Side-chain swaps in a nanobody designed against a YbgC/FadM family acyl-CoA thioesterase

Target, the thioesterase from Campylobacterales: MQIRVYYEDTDTGGIVYHSNYLNFCERARSQAFFDKGLMPYLEDGHFVARKIIADYFKSAKLGDVLEVKTELTQMKAASFTLKQTVYKEDEKLFELEILLAHISFEGAPKKIDKETKELILSLF

Starting nanobody (VHH): QLQLVESGGGLVQAGGSMRLSCAASGTFDINLMGWHRQAPGKQRELVAKIFDDDTTYDDSVKGRFTISRDNTKNTVYLQMNSLKVEDTAVYYCAAVTPRGAIKWYWGQGTQVTVSS

Folding the sequences together gives this model.
Amino acid sequence: MQIRVYYEDTDTGGIVYHSNYLNFCERARSQAFFDKGLMPYLEDGHFVARKIIADYFKSAKLGDVLEVKTELTQMKAASFTLKQTVYKEDEKLFELEILLAHISFEGAPKKIDKETKELILSLF
Amino acid sequence: QLQLVESGGGLVQAGGSMRLSCAASGTFDINLMGWHRQAPGKQRELVAKIFDDDTTYDDSVKGRFTISRDNTKNTVYLQMNSLKVEDTAVYYCAAVTPRGAIKWYWGQGTQVTVSS
């Protein structure tokens, strides 16, 4: 997924503010659902970030065009883990490991059914 | 509510062919439709699906089964060629709603029996 850096993404120095890399990654993983005509949530719950590991290598700046690549690295009974990497051309800028837990709308962990796991695997 | 109306199925000799059809009722534009099957004593498993324009097949049916969809994208077909006794199962049409939360809809199932 390609993302252009706009003023709203940057700090006073024209460099992407560090939290916005998480937003770029969220857009990319949600876009995988949208590209298939799906919403990124289930009838019985949604996916909540439970653990995030972020590594910052180099800065992006105003006007840069970034590429976000998303890879599913683990599928569990009630969660899955993605590795999301942000590039400018061939240069890695940022890497995210994120554990997404299936949580009912009442706030309890809930298993992901077999067919939905297969669907998620096919998106990434 | 989305309803899936299945047709086809029945008895066929090994090596034969059969075509299943599944029509979604309503005014939905459905992006995911497919076929699953459940053999006696086994879990239901994916056979083939169309996800937008992308097709996916279980390895056991690749080259023998073909999934297709009509111009309205509300009817899905499964062409089953070179049928084997191992293909004997109840075949279920499945669809995911194109609006709101991801929700699976299932047909009633149709029996396919492949005799030797």

The site comprised two stretches of the target, Phe33 to Glu43 and Asp113 to Leu123, spanning helices and loops. It combined the hydrophobic Phe33, Leu38, Leu42, Leu119 and Leu123 with the charged Lys36, Glu43 and Glu115. Numbering is sequential along each chain and follows no antibody scheme. Each trial was compared with the baseline, the best design up to that point. All structures and outcomes described here were predicted by computation, and none was measured in the laboratory.

Trial 1, F51E in CDR2, was expected to reduce affinity sharply. The binder's Phe51 had rested against target Lys36, Leu38, Leu119 and Leu123, whereas the variant could not be placed reliably on the target. Glutamate probably gave up the ring's packing and brought a charge among leucines that could not compensate for its loss of water.

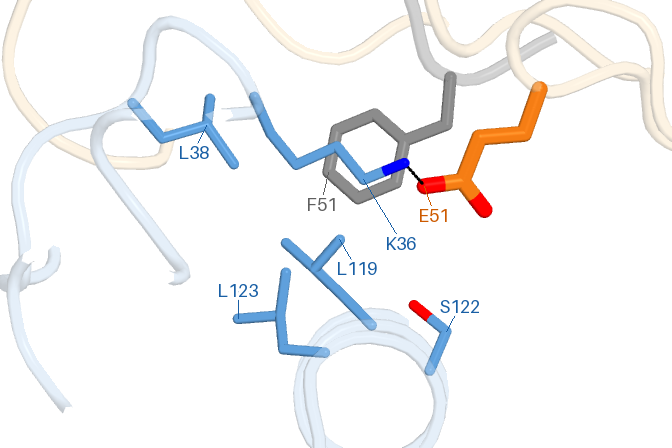
The F51E swap, with the old side chain in gray, the new one in orange, and target Lys36, Leu38, Leu119, Ser122 and Leu123 in blue. Here and below, any dashes link polar atoms that lie close in one sampled model; a bond that most other predictions lack is treated as absent in the text.

Trial 2 paired two CDR3 swaps, I102W/W104N, and a large reduction in affinity was expected. The binder's Ile102 had nestled among target Phe33, Leu38, Leu42 and Leu119, its backbone hydrogen-bonded to those of Tyr41 and Glu43. The binder's Trp104 had lain against target Glu115 and Leu119 and hydrogen-bonded to Thr116. No dependable binding mode emerged for the variant. Crowding at 102, lost aromatic surface at 104, or both could have been responsible.

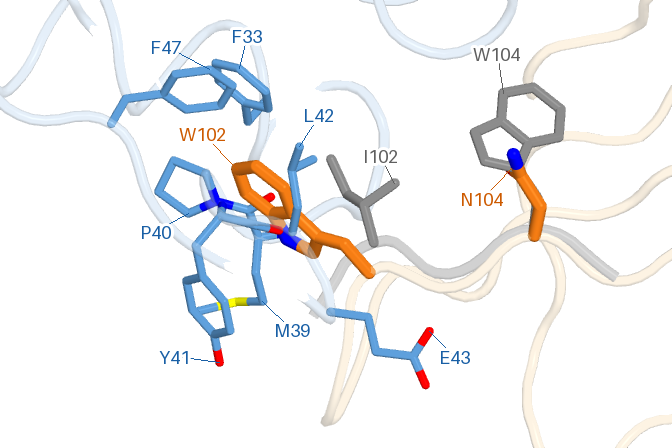
The I102W/W104N variant laid onto the baseline pose, near target residues including Phe33, Tyr41, Leu42 and Glu43.

In trial 3, F51Y was expected to reduce affinity. Tyrosine retained the ring that had contacted the target's leucines, yet the modelled complex became uncertain. Its added hydroxyl may have been poorly accommodated on this mostly nonpolar surface.

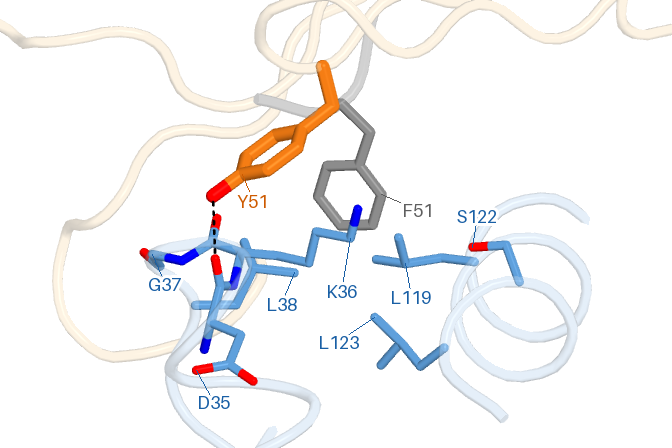
F51Y with target residues including Lys36, Leu38, Leu119, Ser122 and Leu123.

Trial 4 introduced I102P, which was expected to reduce affinity greatly, and the nanobody no longer had a well-defined placement. Proline lacks the amide hydrogen used in backbone pairing, so it plausibly disrupted the bonds to target Tyr41 and Glu43 while also reaching less far into the hydrophobic cluster.

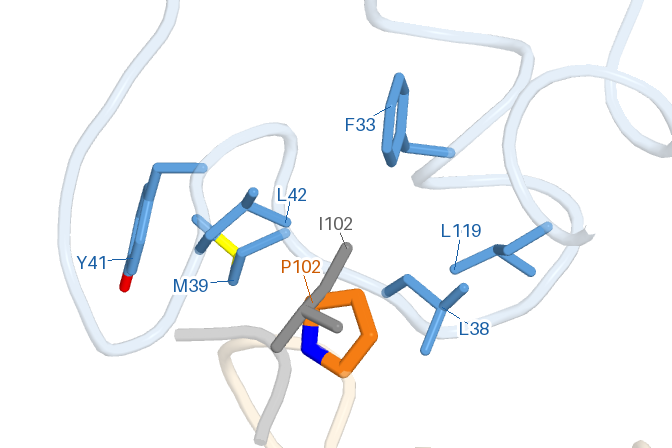
I102P among target Phe33, Leu38, Tyr41, Leu42 and Leu119.

For L32Q in CDR1, trial 5, affinity was expected to remain essentially unchanged. Leucine and glutamine each only grazed target Leu119, which suggested that polarity mattered little at so marginal a contact. The baseline kept Leu32.

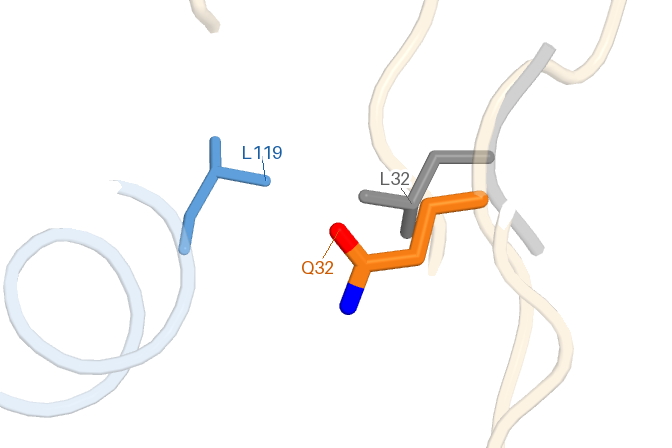
L32Q beside target Leu119.

Trial 6 combined F51Y/I102L and was expected to reduce affinity substantially. Both original side chains had contacted target Leu38 and Leu119, and the variant's contacts could not be assigned with confidence. Leucine branches differently from isoleucine and may have fitted less well, but F51Y was unfavorable by itself and I102L was not tried alone.

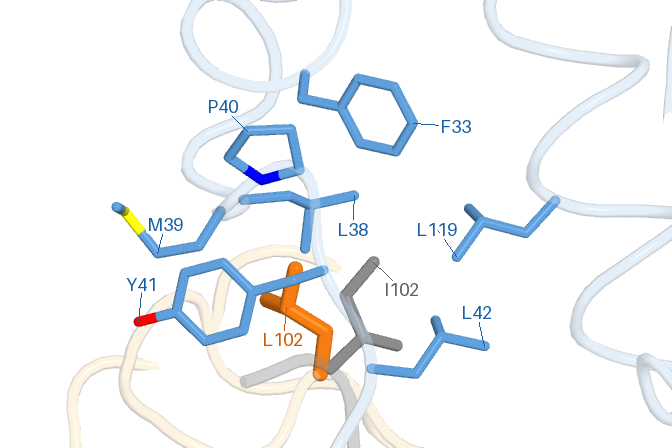
I102L, with the variant laid onto the baseline pose, among target Phe33, Leu38, Tyr41, Leu42 and Leu119.

With K49D in CDR2, trial 7, a steep reduction in affinity was expected. The binder's Lys49 had only brushed target Glu118, Leu119 and Ser122, and the variant lacked a credible docked arrangement. Such light contacts did not explain the loss, although repulsion between aspartate and target Glu118 was one possibility.

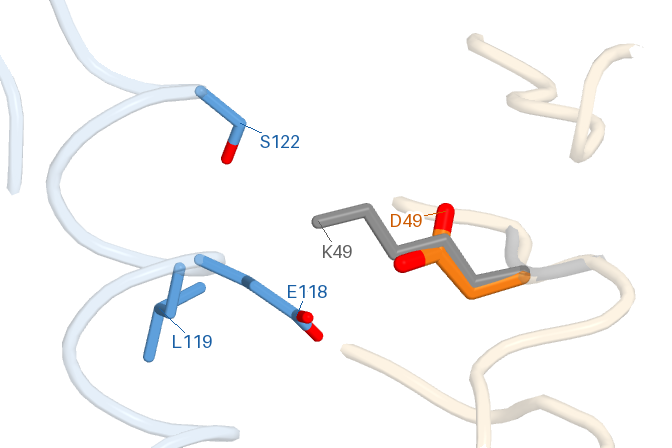
K49D superimposed on the baseline pose, with target Glu118, Leu119 and Ser122.

Trial 8, P98R in CDR3, was expected to enhance affinity. Proline had scarcely reached target Gly37, whereas arginine settled against it. Glycine leaves its backbone accessible, and a long, flexible side chain with a polar tip may have suited that surface. Arg98 entered the baseline.

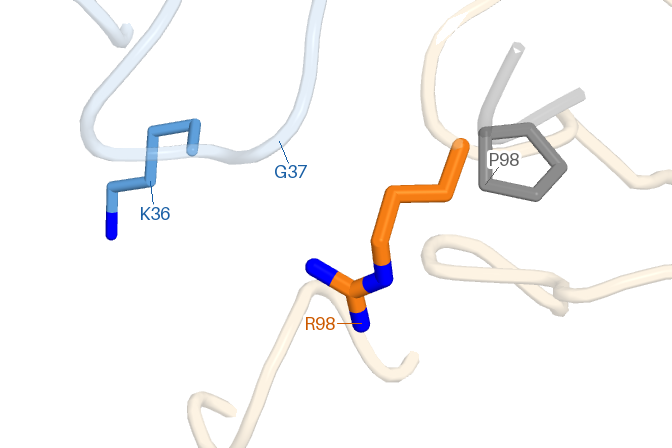
P98R next to target Lys36 and Gly37.

In trial 9 the swap was F51W, and enhanced affinity was expected. Tryptophan preserved the packing against target Lys36, Leu38, Leu119 and Leu123 and added a hydrogen bond to the Lys36 backbone. The indole apparently offered both a broad nonpolar face and a donor positioned for that backbone, a geometry that tyrosine's hydroxyl may not have matched. Trp51 was carried forward with Arg98.

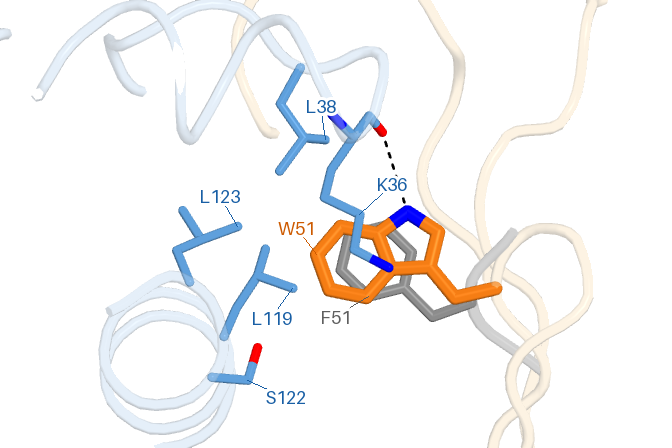
F51W with target Lys36, Leu38, Leu119, Ser122 and Leu123.

Trial 10, K49L/I102W, was expected to reduce affinity markedly. In this baseline the binder's Lys49 made only glancing contact with target Ser122, while Ile102 still occupied the hydrophobic cluster. The variant yielded no trustworthy complex. Both designs containing Trp102 had thus fared badly, consistent with an oversized side chain, but each carried a second swap that could have contributed.

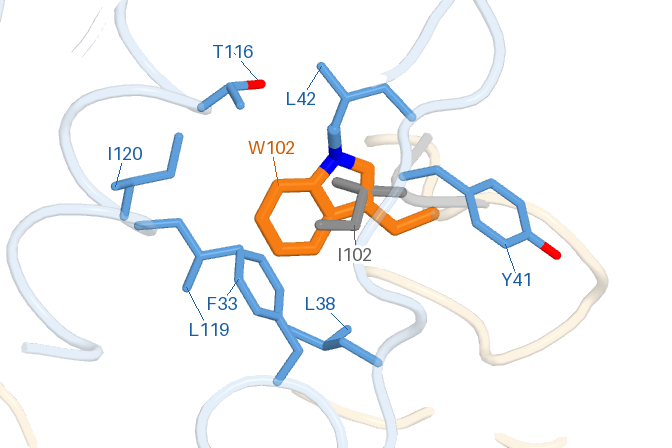
I102W among target residues including Phe33, Leu38, Leu42, Leu119 and Ile120.

Trial 11 made the CDR3 swap K103H, with an expected reduction in affinity. Lysine had lain along target Glu43 and formed a salt bridge with it. Histidine kept the packing but made a hydrogen bond instead, probably a weaker substitute because histidine is mostly uncharged at neutral pH.

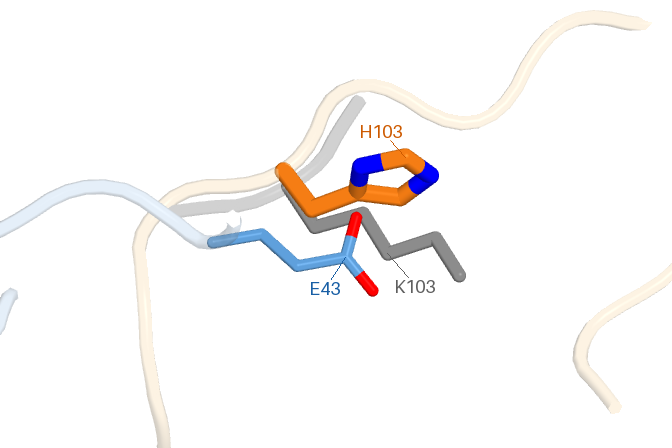
K103H beside target Glu43.

R98L, in trial 12, was expected to reduce affinity severely. Leucine sat against target Gly37 just as arginine had, so the contacts did not account for the difference. Since arginine had also outperformed proline, its charge or polarity may have mattered more than the packing itself.

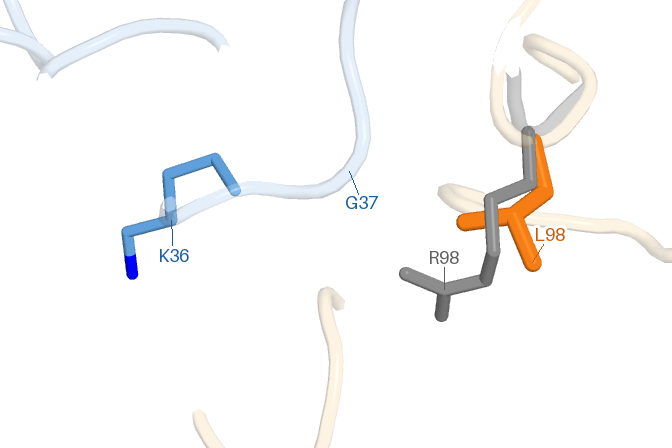
R98L next to target Lys36 and Gly37.

For trial 13, W51Y/A101P, reduced affinity was expected. The binder's Tyr51 hydrogen-bonded to target Ser122 but lost tryptophan's packing and its bond to the Lys36 backbone. In CDR3, Pro101 met target Tyr41, Leu42 and Glu43 as alanine had. The altered contacts and the earlier tyrosine result pointed to position 51 as the likelier cause, though the pair did not isolate it.

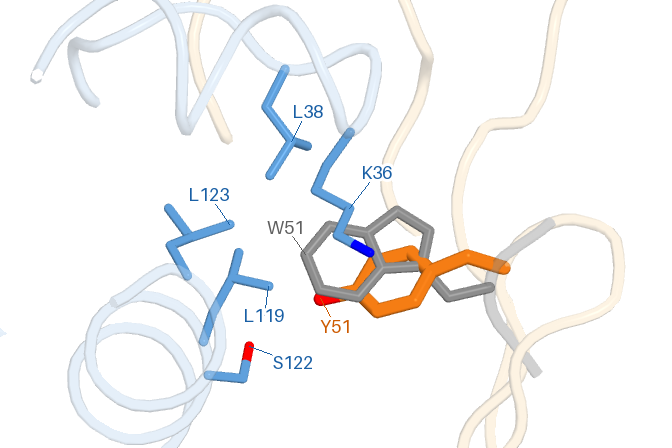
W51Y with target Lys36, Leu38, Leu119, Ser122 and Leu123.

Trial 14 joined F28G/A101P and was expected to enhance affinity. Neither phenylalanine nor glycine at CDR1 position 28 contacted the target consistently, and Pro101 retained alanine's contacts with target Tyr41, Leu42 and Glu43, leaving the gain unexplained by contacts. Proline might have stiffened CDR3 in its bound shape, or glycine might have relaxed CDR1, but neither could be credited separately. Both swaps passed into the baseline.

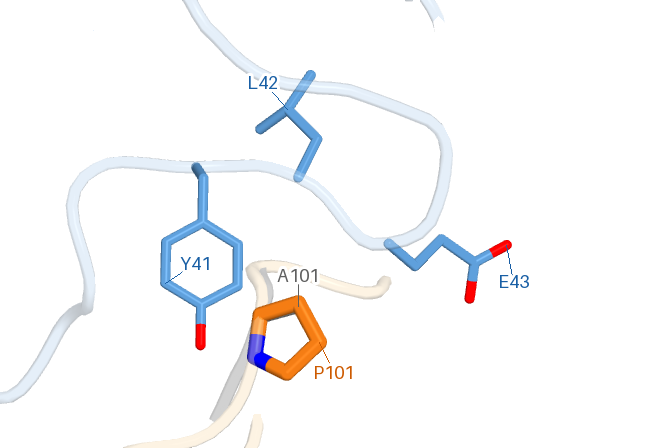
A101P against target Tyr41, Leu42 and Glu43.

In trial 15, K103F was expected to reduce affinity. Phenylalanine still leaned on target Glu43 but could not form the salt bridge. Together with the histidine result, this suggested that the position benefited from a positive charge.

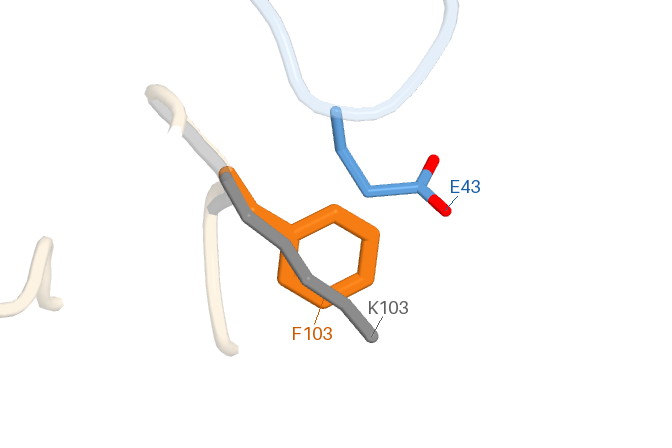
K103F beside target Glu43.

Trial 16 introduced I102N, and a large reduction in affinity was expected. Where isoleucine had engaged target Phe33, Leu38, Leu42 and Leu119, the variant found no convincing fit. Asparagine is not far from isoleucine in size, so the cost of burying its polar amide was a likely cause.

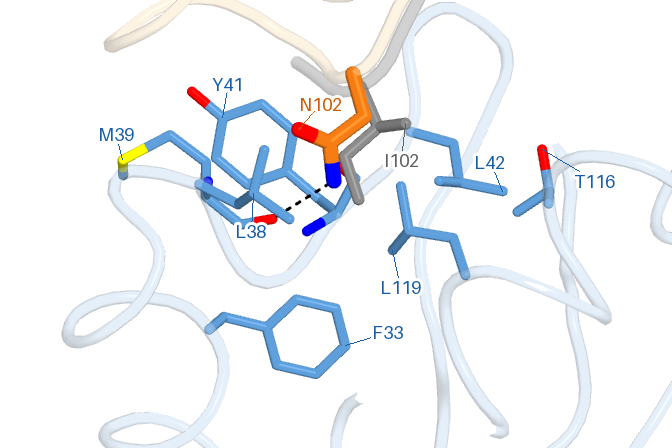
I102N among target residues including Phe33, Leu38, Leu42 and Leu119.

The best design overall came from trial 14 and carried F28G/F51W/P98R/A101P. Together these swaps were expected to enhance affinity greatly over the starting nanobody, and the interface was predicted with confidence.

Final nanobody: QLQLVESGGGLVQAGGSMRLSCAASGTGDINLMGWHRQAPGKQRELVAKIWDDDTTYDDSVKGRFTISRDNTKNTVYLQMNSLKVEDTAVYYCAAVTRRGPIKWYWGQGTQVTVSS

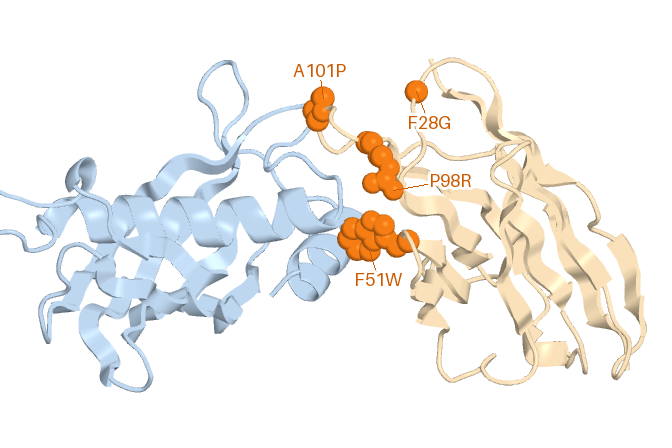
The whole final complex, with the target in pale blue, the binder in pale orange, and the side chains that differ from the start as orange spheres.

The predictions favored a binder anchored on the target's hydrophobic surface by Ile102 and Trp51. Position 102 called for a branched, nonpolar side chain and a backbone free to pair with target Tyr41 and Glu43. Position 51 did best with a large aromatic ring that could also hydrogen-bond to the target's Lys36 backbone. Around these anchors, positive side chains were preferred at 103, opposite target Glu43, and at 98, beside target Gly37, while Pro101 and Gly28 were favored as a pair.

The rest of the modelled interface was never varied in isolation. The binder's Trp104 and Trp106 rested on target Glu115, its Arg44 and Asp54 formed salt bridges with target Glu115 and Lys36 respectively, and its Asn31 and Arg99 hydrogen-bonded to the target backbone around Gly37. The predictions argued against glutamate or tyrosine at binder position 51, aspartate at 49, leucine at 98 and loss of the charge at 103, and they disfavored every design that replaced Ile102.